Antibody Fv against an SpoVT-AbrB domain protein: mutations at the interface and what they were predicted to do

The target is an SpoVT-AbrB domain-containing protein from Acidilobus, and the binder is an antibody Fv with a heavy chain (H:) and a light chain (L:).

Target sequence: MSSGDEGKVDIGKMLSFIPPASTLYSKQSKIQEKRVKLIHDAAVEQGTLRISKKLATELGITDEAEIAVGGKIRLRLKAAIDESTDDDTSVWANPDEMREHGIADRSTVSVRSPK
Starting binder: VH: EVQLVESGGGLVRPGRSLRLSCTVSGFEVSYSFISWVRQAPGKGLEWISFITGSGSGDTKEYAASVKGRFTISRDDSKNIAYLQMNSLKTEDTAVYYCTRVIKYRTADSSYALLAVWGQGTTVTVSS VL: DIQMTQSPSSLSASVGDRVTITCRTSQDISKSLAWYQQKPGKAPKLLIFDASKLHTGVPSRFSGSGSGTVFTLTISSLQPEDFAAYYCQQSKNNRLTFGQGTRLEIK

The two are predicted to dock like this:
Amino acid sequence: MSSGDEGKVDIGKMLSFIPPASTLYSKQSKIQEKRVKLIHDAAVEQGTLRISKKLATELGITDEAEIAVGGKIRLRLKAAIDESTDDDTSVWANPDEMREHGIADRSTVSVRSPK
Amino acid sequence: EVQLVESGGGLVRPGRSLRLSCTVSGFEVSYSFISWVRQAPGKGLEWISFITGSGSGDTKEYAASVKGRFTISRDDSKNIAYLQMNSLKTEDTAVYYCTRVIKYRTADSSYALLAVWGQGTTVTVSS
Amino acid sequence: DIQMTQSPSSLSASVGDRVTITCRTSQDISKSLAWYQQKPGKAPKLLIFDASKLHTGVPSRFSGSGSGTVFTLTISSLQPEDFAAYYCQQSKNNRLTFGQGTRLEIK
Repeated sequence: MSSGDEGKVDIGKMLSFIPPASTLYSKQSKIQEKRVKLIHDAAVEQGTLRISKKLATELGITDEAEIAVGGKIRLRLKAAIDESTDDDTSVWANPDEMREHGIADRSTVSVRSPK
Repeated sequence: EVQLVESGGGLVRPGRSLRLSCTVSGFEVSYSFISWVRQAPGKGLEWISFITGSGSGDTKEYAASVKGRFTISRDDSKNIAYLQMNSLKTEDTAVYYCTRVIKYRTADSSYALLAVWGQGTTVTVSS
Repeated sequence: DIQMTQSPSSLSASVGDRVTITCRTSQDISKSLAWYQQKPGKAPKLLIFDASKLHTGVPSRFSGSGSGTVFTLTISSLQPEDFAAYYCQQSKNNRLTFGQGTRLEIK
């Protein structure tokens, strides 16, 4: 699969190592959180949070995400970036794992990057 | 809570056309990835077509057995996916399922799941 | 396309038996493989994804293993409700091809 495309010219990569001035000037803290609806989804593995590409980009999430409920529960989960939805108001998690921690289906949680 | 209901199946003569509909209901319908899978009587599952969501450019894929004859499409305003089947052959006789595809990526892997299936609609092509 | 070959095509087994179904792929798909169960007259149901991860609600007697080009589905203690057809499906790319299926019959 991957070997056929490696000969293409990549002008974007050459330009990407010189940050634009607006990127340097406007770089804001990526430590944000957003309140979202947590949906139990049997297809999500324990230890994993499924999150839309749109929301992951907004919150600076790449490899891991953290969810918080009620100020007492904090779970660090591997991020699974969902490319099949633009829903940035929900996240999806394993039903058995959420029940173990007392997190109900469709409950509101805070999501952020772990940093 | 996504549901899919297929319709439009029936008996049709070879060489004719038929349009299947997949009515999608649920919160996520506007950006659904949809696949069609068919199953001939007494045979296994055959993937036949795939369409990405509108935010991913409406990319379409087809199995060789139907490419050039079948067209997948989607009307997001009506929450309906379609399979236009032209130049039908007797070997197209099957139950046709539409499926909701969940596609995601982690640091280490990428996969697609056929997590939600419709009940199927039967197409019979005979003279 | 990535070809998926299941073996055996059919088998008979008794309640309580350990059953293994194999799926071979024509090229390396890493762990991008799913298993489905289909009972007569019904749509398929997801059992296993990412080669070995059990979909929620699936009994623990089901397990999957493998990577690359060879994958197995195992039922450790066969139950009467496990009479069904089983399909592997590759998810390495958007051409979501299936194996030809394995029919499991209860003796």

Residues are numbered sequentially along each chain, not by an antibody scheme. All structures and rankings here came from computation; nobody has measured binding in an assay.

The site has two neighbouring parts. One is the strand around target Lys78 to Asp82, with the loop that follows it, Glu83 to Asp87; target Thr48 and Arg50 lie close by. The other is the loop from target Asp41 to Glu45. Both loops are rich in acidic residues. In the starting model, CDR-H1 and CDR-H3 covered the strand and its loop, while L:Phe49 and CDR-L2 sat over the Asp41 to Glu45 loop. L:Lys53 formed a salt bridge with target Glu45, and H:Lys103 and H:Arg105 each formed one with target Glu83.

Each candidate below was built on the best design so far. To test yourself, pause after the mutations are named and guess.

1. The first candidate combined H:Thr106 to Met and H:Ala112 to Gly, both in CDR-H3. The pair ranked far better than the start, so both were carried forward. Thr106 had touched only target Ala80, whereas Met106 also reached Thr48 and Lys78. Residue 112 had no steady target contact before or after. Side-chain hydrogen bonds from H:Tyr104 and L:Thr56 to the target backbone dropped out, so not every change was a gain. The longer, flexible Met probably covered more of the strand surface, but the pair was never split, so Gly112 may have contributed.

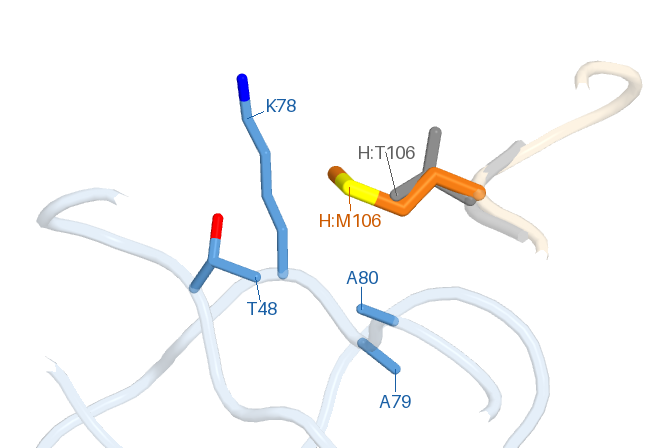
H:Thr106 to Met beside target Thr48, Lys78, Ala79 and Ala80, with the old side chain in gray, the new one in orange and target residues in blue. In every panel, a dashed line is a polar contact in that particular model; a bond that most other predictions lack is treated as absent in the text.

2. Next came H:Phe33 to Leu in CDR-H1 with H:Arg105 to Gly in CDR-H3. This candidate was predicted to be strongly damaging and was dropped. Phe33 had rested on target Glu83 and Ser84. Arg105 had paired with Ile81 through the backbone and formed a salt bridge with Glu83. The model could not place either replacement with confidence, so the new contacts can't be read. Losing an aromatic ring and a positive charge together plausibly hurt, though their shares can't be separated.

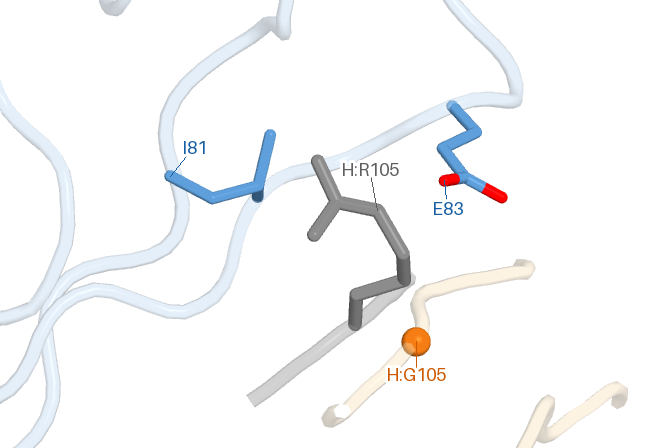
H:Arg105 to Gly near target Ile81 and Glu83, with the variant laid onto the earlier design's pose.

3. H:Arg105 to Asn was then tried alone. It ranked far worse, and Arg105 stayed. The backbone pairing with target Ile81 survived, and Asn105 still made a hydrogen bond to Glu83, but the salt bridge was gone. Contacts from H:Tyr31 to Asp87 and from the H:Lys103 backbone to Ser84 also disappeared. The likely reason is charge: neutral Asn can't replace Arg's attraction to an acidic residue.

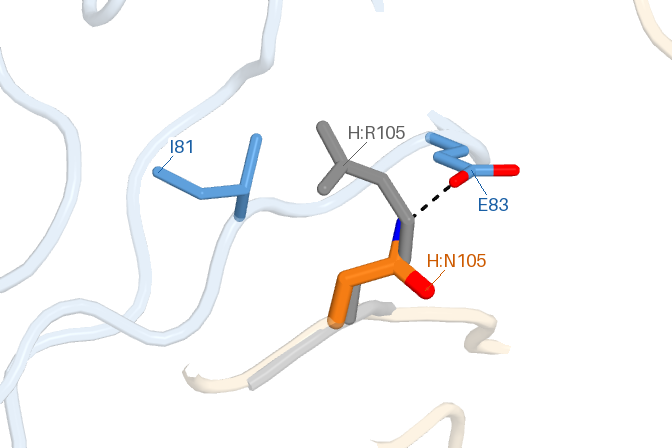
H:Arg105 to Asn near target Ile81 and Glu83.

4. This candidate paired H:Tyr31 to Leu in CDR-H1 with H:Leu113 to Glu in CDR-H3. It was predicted to be severely damaging, and neither mutation was kept. Leu31 still lay against target Asp86 but lost Tyr31's contact with Asp87. Leu113 had only grazed Ala43, and Glu113 had no steady contact. Contacts made by H:Ile102, L:Phe49 and L:His55 were lost too. A new negative charge near an acidic loop may have contributed, but the pair doesn't show which mutation did the harm.

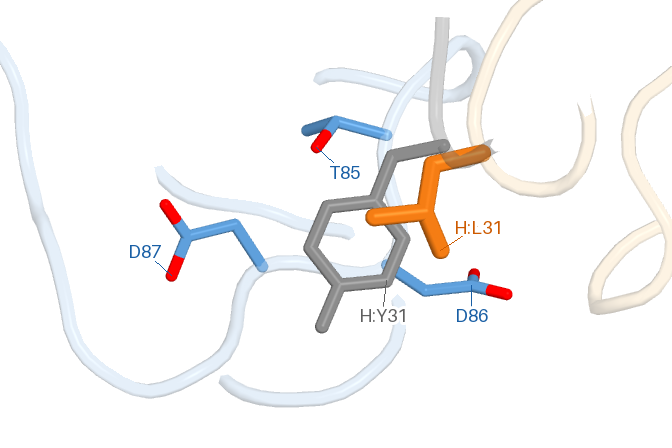
H:Tyr31 to Leu near target Thr85, Asp86 and Asp87.

5. H:Phe33 to Trp was a single mutation in CDR-H1. It ranked better, and Trp33 joined the best design so far. Both side chains sat against target Glu83 and Ser84, so the listed contacts don't explain the gain by themselves. Trp's larger aromatic surface may simply have covered the same spot more fully.

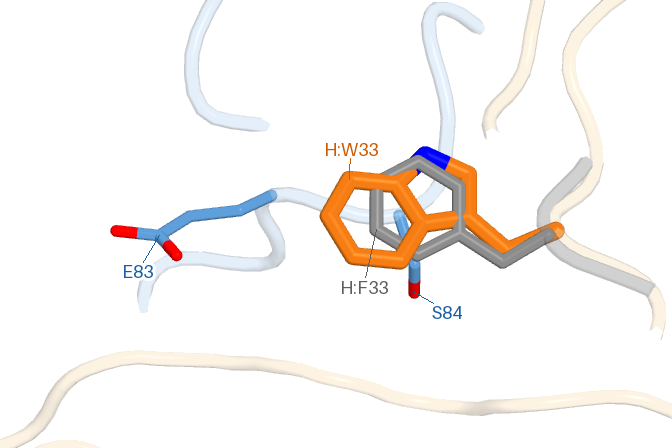
H:Phe33 to Trp against target Glu83 and Ser84.

6. In CDR-L2, L:His55 was changed to Asp. The candidate ranked far worse, so His55 remained. His55 had packed against target Ala42 and Ala43, while Asp55 made only slight contact with them, and L:Phe49 lost its hold on Val44. A new backbone pairing between H:Tyr31 and Asp86 did not make up for this. Asp is smaller than His and negatively charged, a poor match for a loop that carries Asp41 and Glu45.

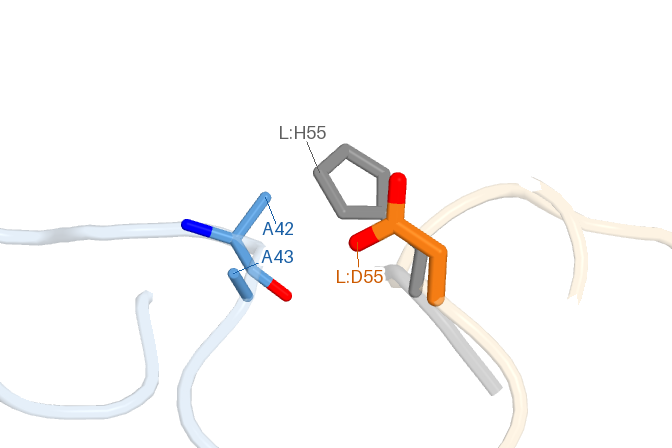
L:His55 to Asp near target Ala42 and Ala43.

7. L:Thr56 to Leu, also in CDR-L2, was predicted to be heavily damaging and was rejected. Leu56 kept the backbone pairing with target Ala42 and the packing against Ala42 and Pro95. Missing were the side-chain hydrogen bonds to the Ala42 backbone and to Asn94, along with L:Phe49's contact with Val44. The simplest inference is polarity: Leu fills space but can't form those hydrogen bonds.

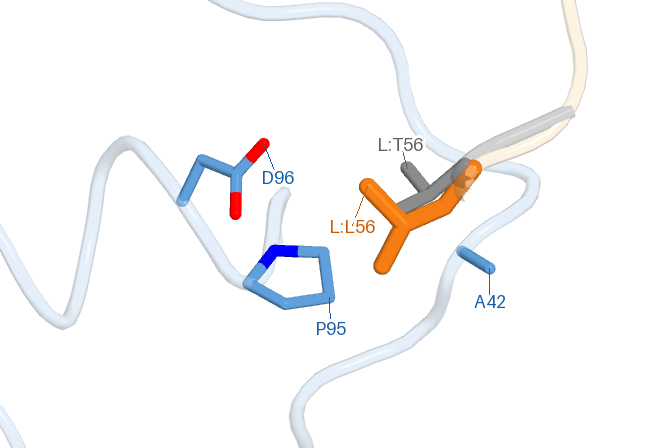
L:Thr56 to Leu near target Ala42, Pro95 and Asp96, with the old binder laid onto the new pose.

8. Here H:Tyr31 to Val was combined with L:His55 to Arg. The pair ranked better, and both mutations were carried forward. Tyr31 had packed across target Thr85, Asp86 and Asp87. Val31 kept only Asp86 as a packing partner, but its backbone now bonded to Thr85 and Asp86. Arg55 stayed on Ala42 and gave up Ala43. H:Trp33 gained a backbone pairing with Ser84, while H:Arg105 lost its salt bridge with Glu83. A positive charge at L:55 should suit the acidic loop, although no salt bridge was modelled there and the two mutations were not separated.

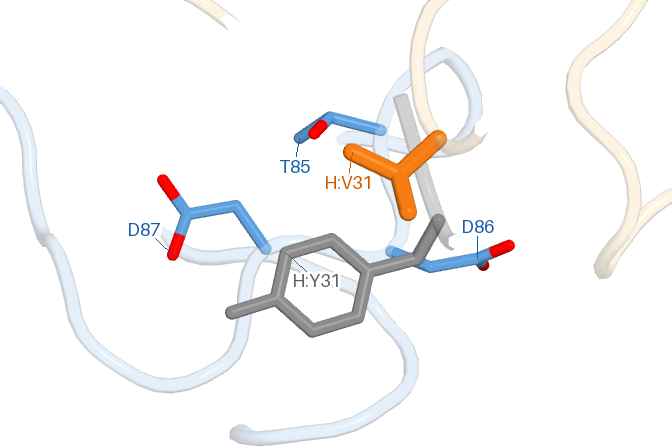
H:Tyr31 to Val near target Thr85, Asp86 and Asp87.

9. H:Arg100 to Lys and H:Ser109 to Phe, both in CDR-H3, were tried together. They were predicted to be tolerated, ranking about level, so the best design so far was unchanged. Arg100 had only brushed target Thr85, and Lys100 had no steady contact. Residue 109 had none in either form. With so little contact at stake, a neutral result is unsurprising.

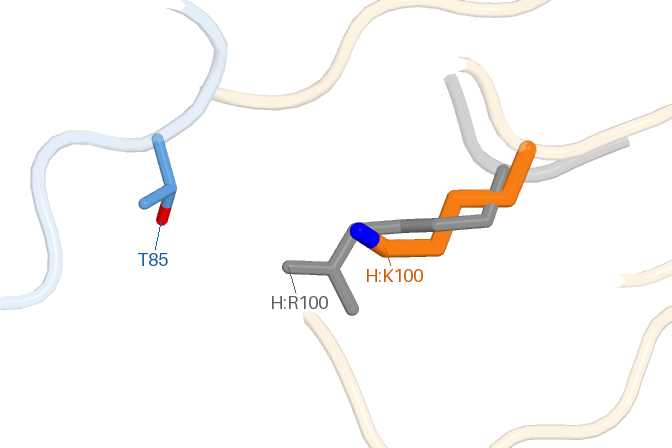
H:Arg100 to Lys near target Thr85.

10. H:Arg100 to Gln came with H:Arg105 to Ser. This candidate also ranked about the same and was not adopted. Gln100 lost the faint touch on target Thr85. Ser105 kept the backbone pairing with Ile81 but no longer packed on Glu83, while H:Tyr104 gained contact with Asp82. Asn105 had done far worse earlier, but in a design where Arg105 still held its salt bridge. That bridge was already absent here, so there was probably less to lose.

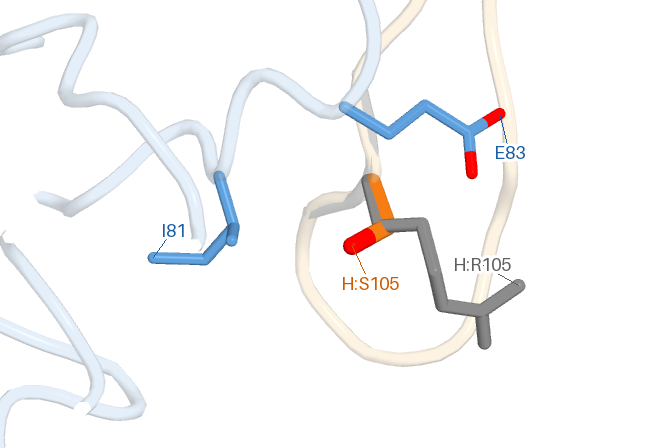
H:Arg105 to Ser near target Ile81 and Glu83.

11. This candidate joined H:Ser32 to Thr in CDR-H1 with L:Phe49 to Val in the light-chain framework. It ranked far worse and was discarded. Residue 32 merely skimmed the target in both forms. Phe49 had covered target Ala43, Val44 and Glu45, and Val49 held none of them steadily, even though H:Arg105 regained its salt bridge with Glu83. Loss of the large aromatic side chain is the likelier cause, but Thr32 can't be excluded.

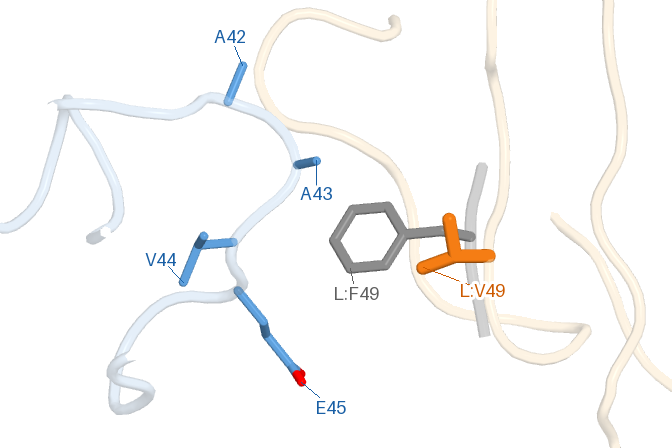
L:Phe49 to Val near target Ala42, Ala43, Val44 and Glu45.

12. L:Phe49 to Ile was paired with L:Arg55 to Phe. The result was worse, though not drastically, and both were left out. Ile49 had no steady target contact. Phe55 lay on Ala42 and Ala43, a little more than Arg55 had covered. L:Thr56 exchanged its backbone pairing with Ala42 for a side-chain hydrogen bond and lost Asn94 and Pro95, while H:Ser56 gained hydrogen bonds to Asp86. Ile49 was probably too small to replace Phe49, but the loss of Arg55's charge could also matter.

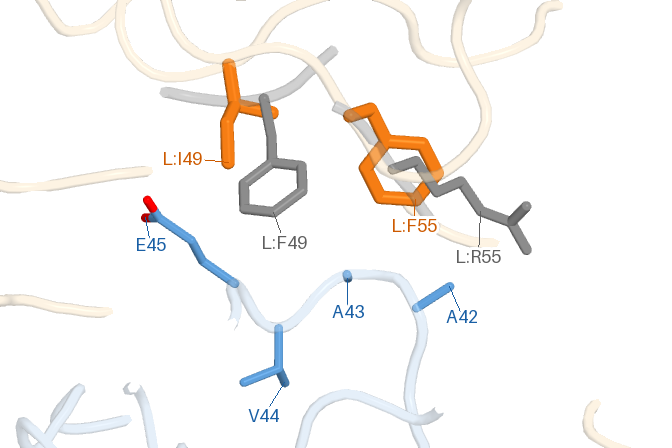
L:Phe49 to Ile and L:Arg55 to Phe near target Ala42, Ala43, Val44 and Glu45.

13. H:Ile102 to Met in CDR-H3 was combined with L:Phe49 to Ile. The pair was predicted to be very damaging, and the design stayed as it was. Met102 still packed on target Arg50, as Ile102 had. Ile49 again lost the Ala43 to Glu45 patch, and H:Val31 and H:Trp33 lost contacts with the other loop. The missing aromatic side chain at L:49 fits the result, but a contribution from Met102 remains possible.

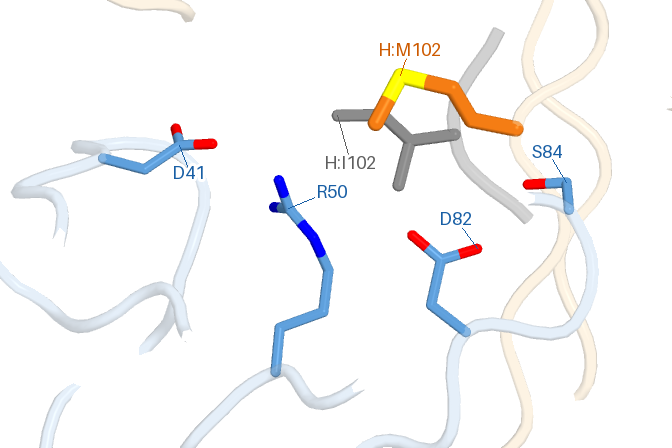
H:Ile102 to Met near target Asp41, Arg50, Asp82 and Ser84.

14. L:Ser30 to Arg and L:Lys31 to Arg, both in CDR-L1, were predicted to be tolerated. The candidate ranked about the same and was not carried forward. Neither position had a steady target contact before or after. H:Arg105 regained its salt bridge with Glu83, yet the ranking hardly moved. Added positive charge probably does little where the binder doesn't meet the target.

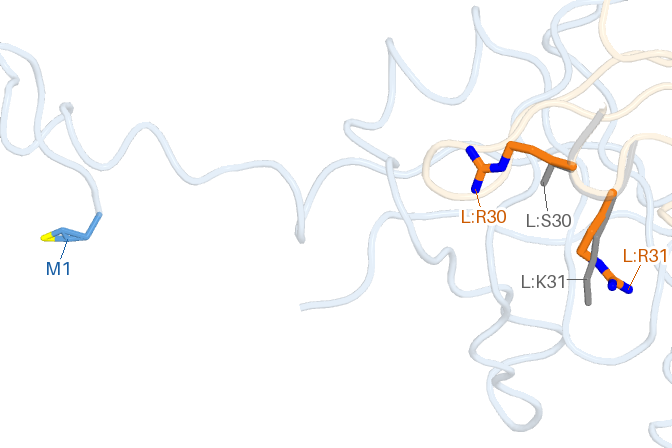
L:Ser30 to Arg and L:Lys31 to Arg, shown with target Met1.

The overall best was therefore the candidate from paragraph 8. It carries H:Thr106 to Met, H:Ala112 to Gly, H:Phe33 to Trp, H:Tyr31 to Val and L:His55 to Arg. It ranked far better than the start, with a confidently predicted interface.

Final binder: VH: EVQLVESGGGLVRPGRSLRLSCTVSGFEVSVSWISWVRQAPGKGLEWISFITGSGSGDTKEYAASVKGRFTISRDDSKNIAYLQMNSLKTEDTAVYYCTRVIKYRMADSSYGLLAVWGQGTTVTVSS VL: DIQMTQSPSSLSASVGDRVTITCRTSQDISKSLAWYQQKPGKAPKLLIFDASKLRTGVPSRFSGSGSGTVFTLTISSLQPEDFAAYYCQQSKNNRLTFGQGTRLEIK

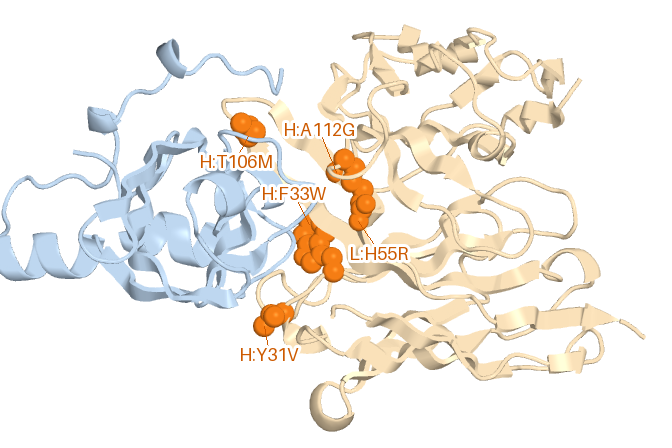
The whole final complex, with the target in pale blue, the binder in pale orange and the side chains that differ from the start as orange spheres.

What does this target want from a binder? The predictions favor a broad aromatic at H:33 over target Glu83 and Ser84, with Trp ahead of Phe. They also favor a long, flexible hydrophobic such as Met at H:106 over Thr48, Lys78 and Ala80, though Gly112 arrived with it. On the light chain, keep Phe at L:49, since every candidate with Val or Ile there ranked worse, always alongside another mutation. Keep Thr at L:56 for its hydrogen bonds, and avoid Asp at L:55, where Arg looks suitable but was never tested alone. H:105 depends on context: Arg beat Asn while its salt bridge was in place, yet Ser was tolerated once that bridge had gone. H:31 is unsettled, because Val and Leu were each tested only in pairs. In general, be wary of adding negative charge beside these acidic loops, and expect little from mutations at positions that don't touch the target.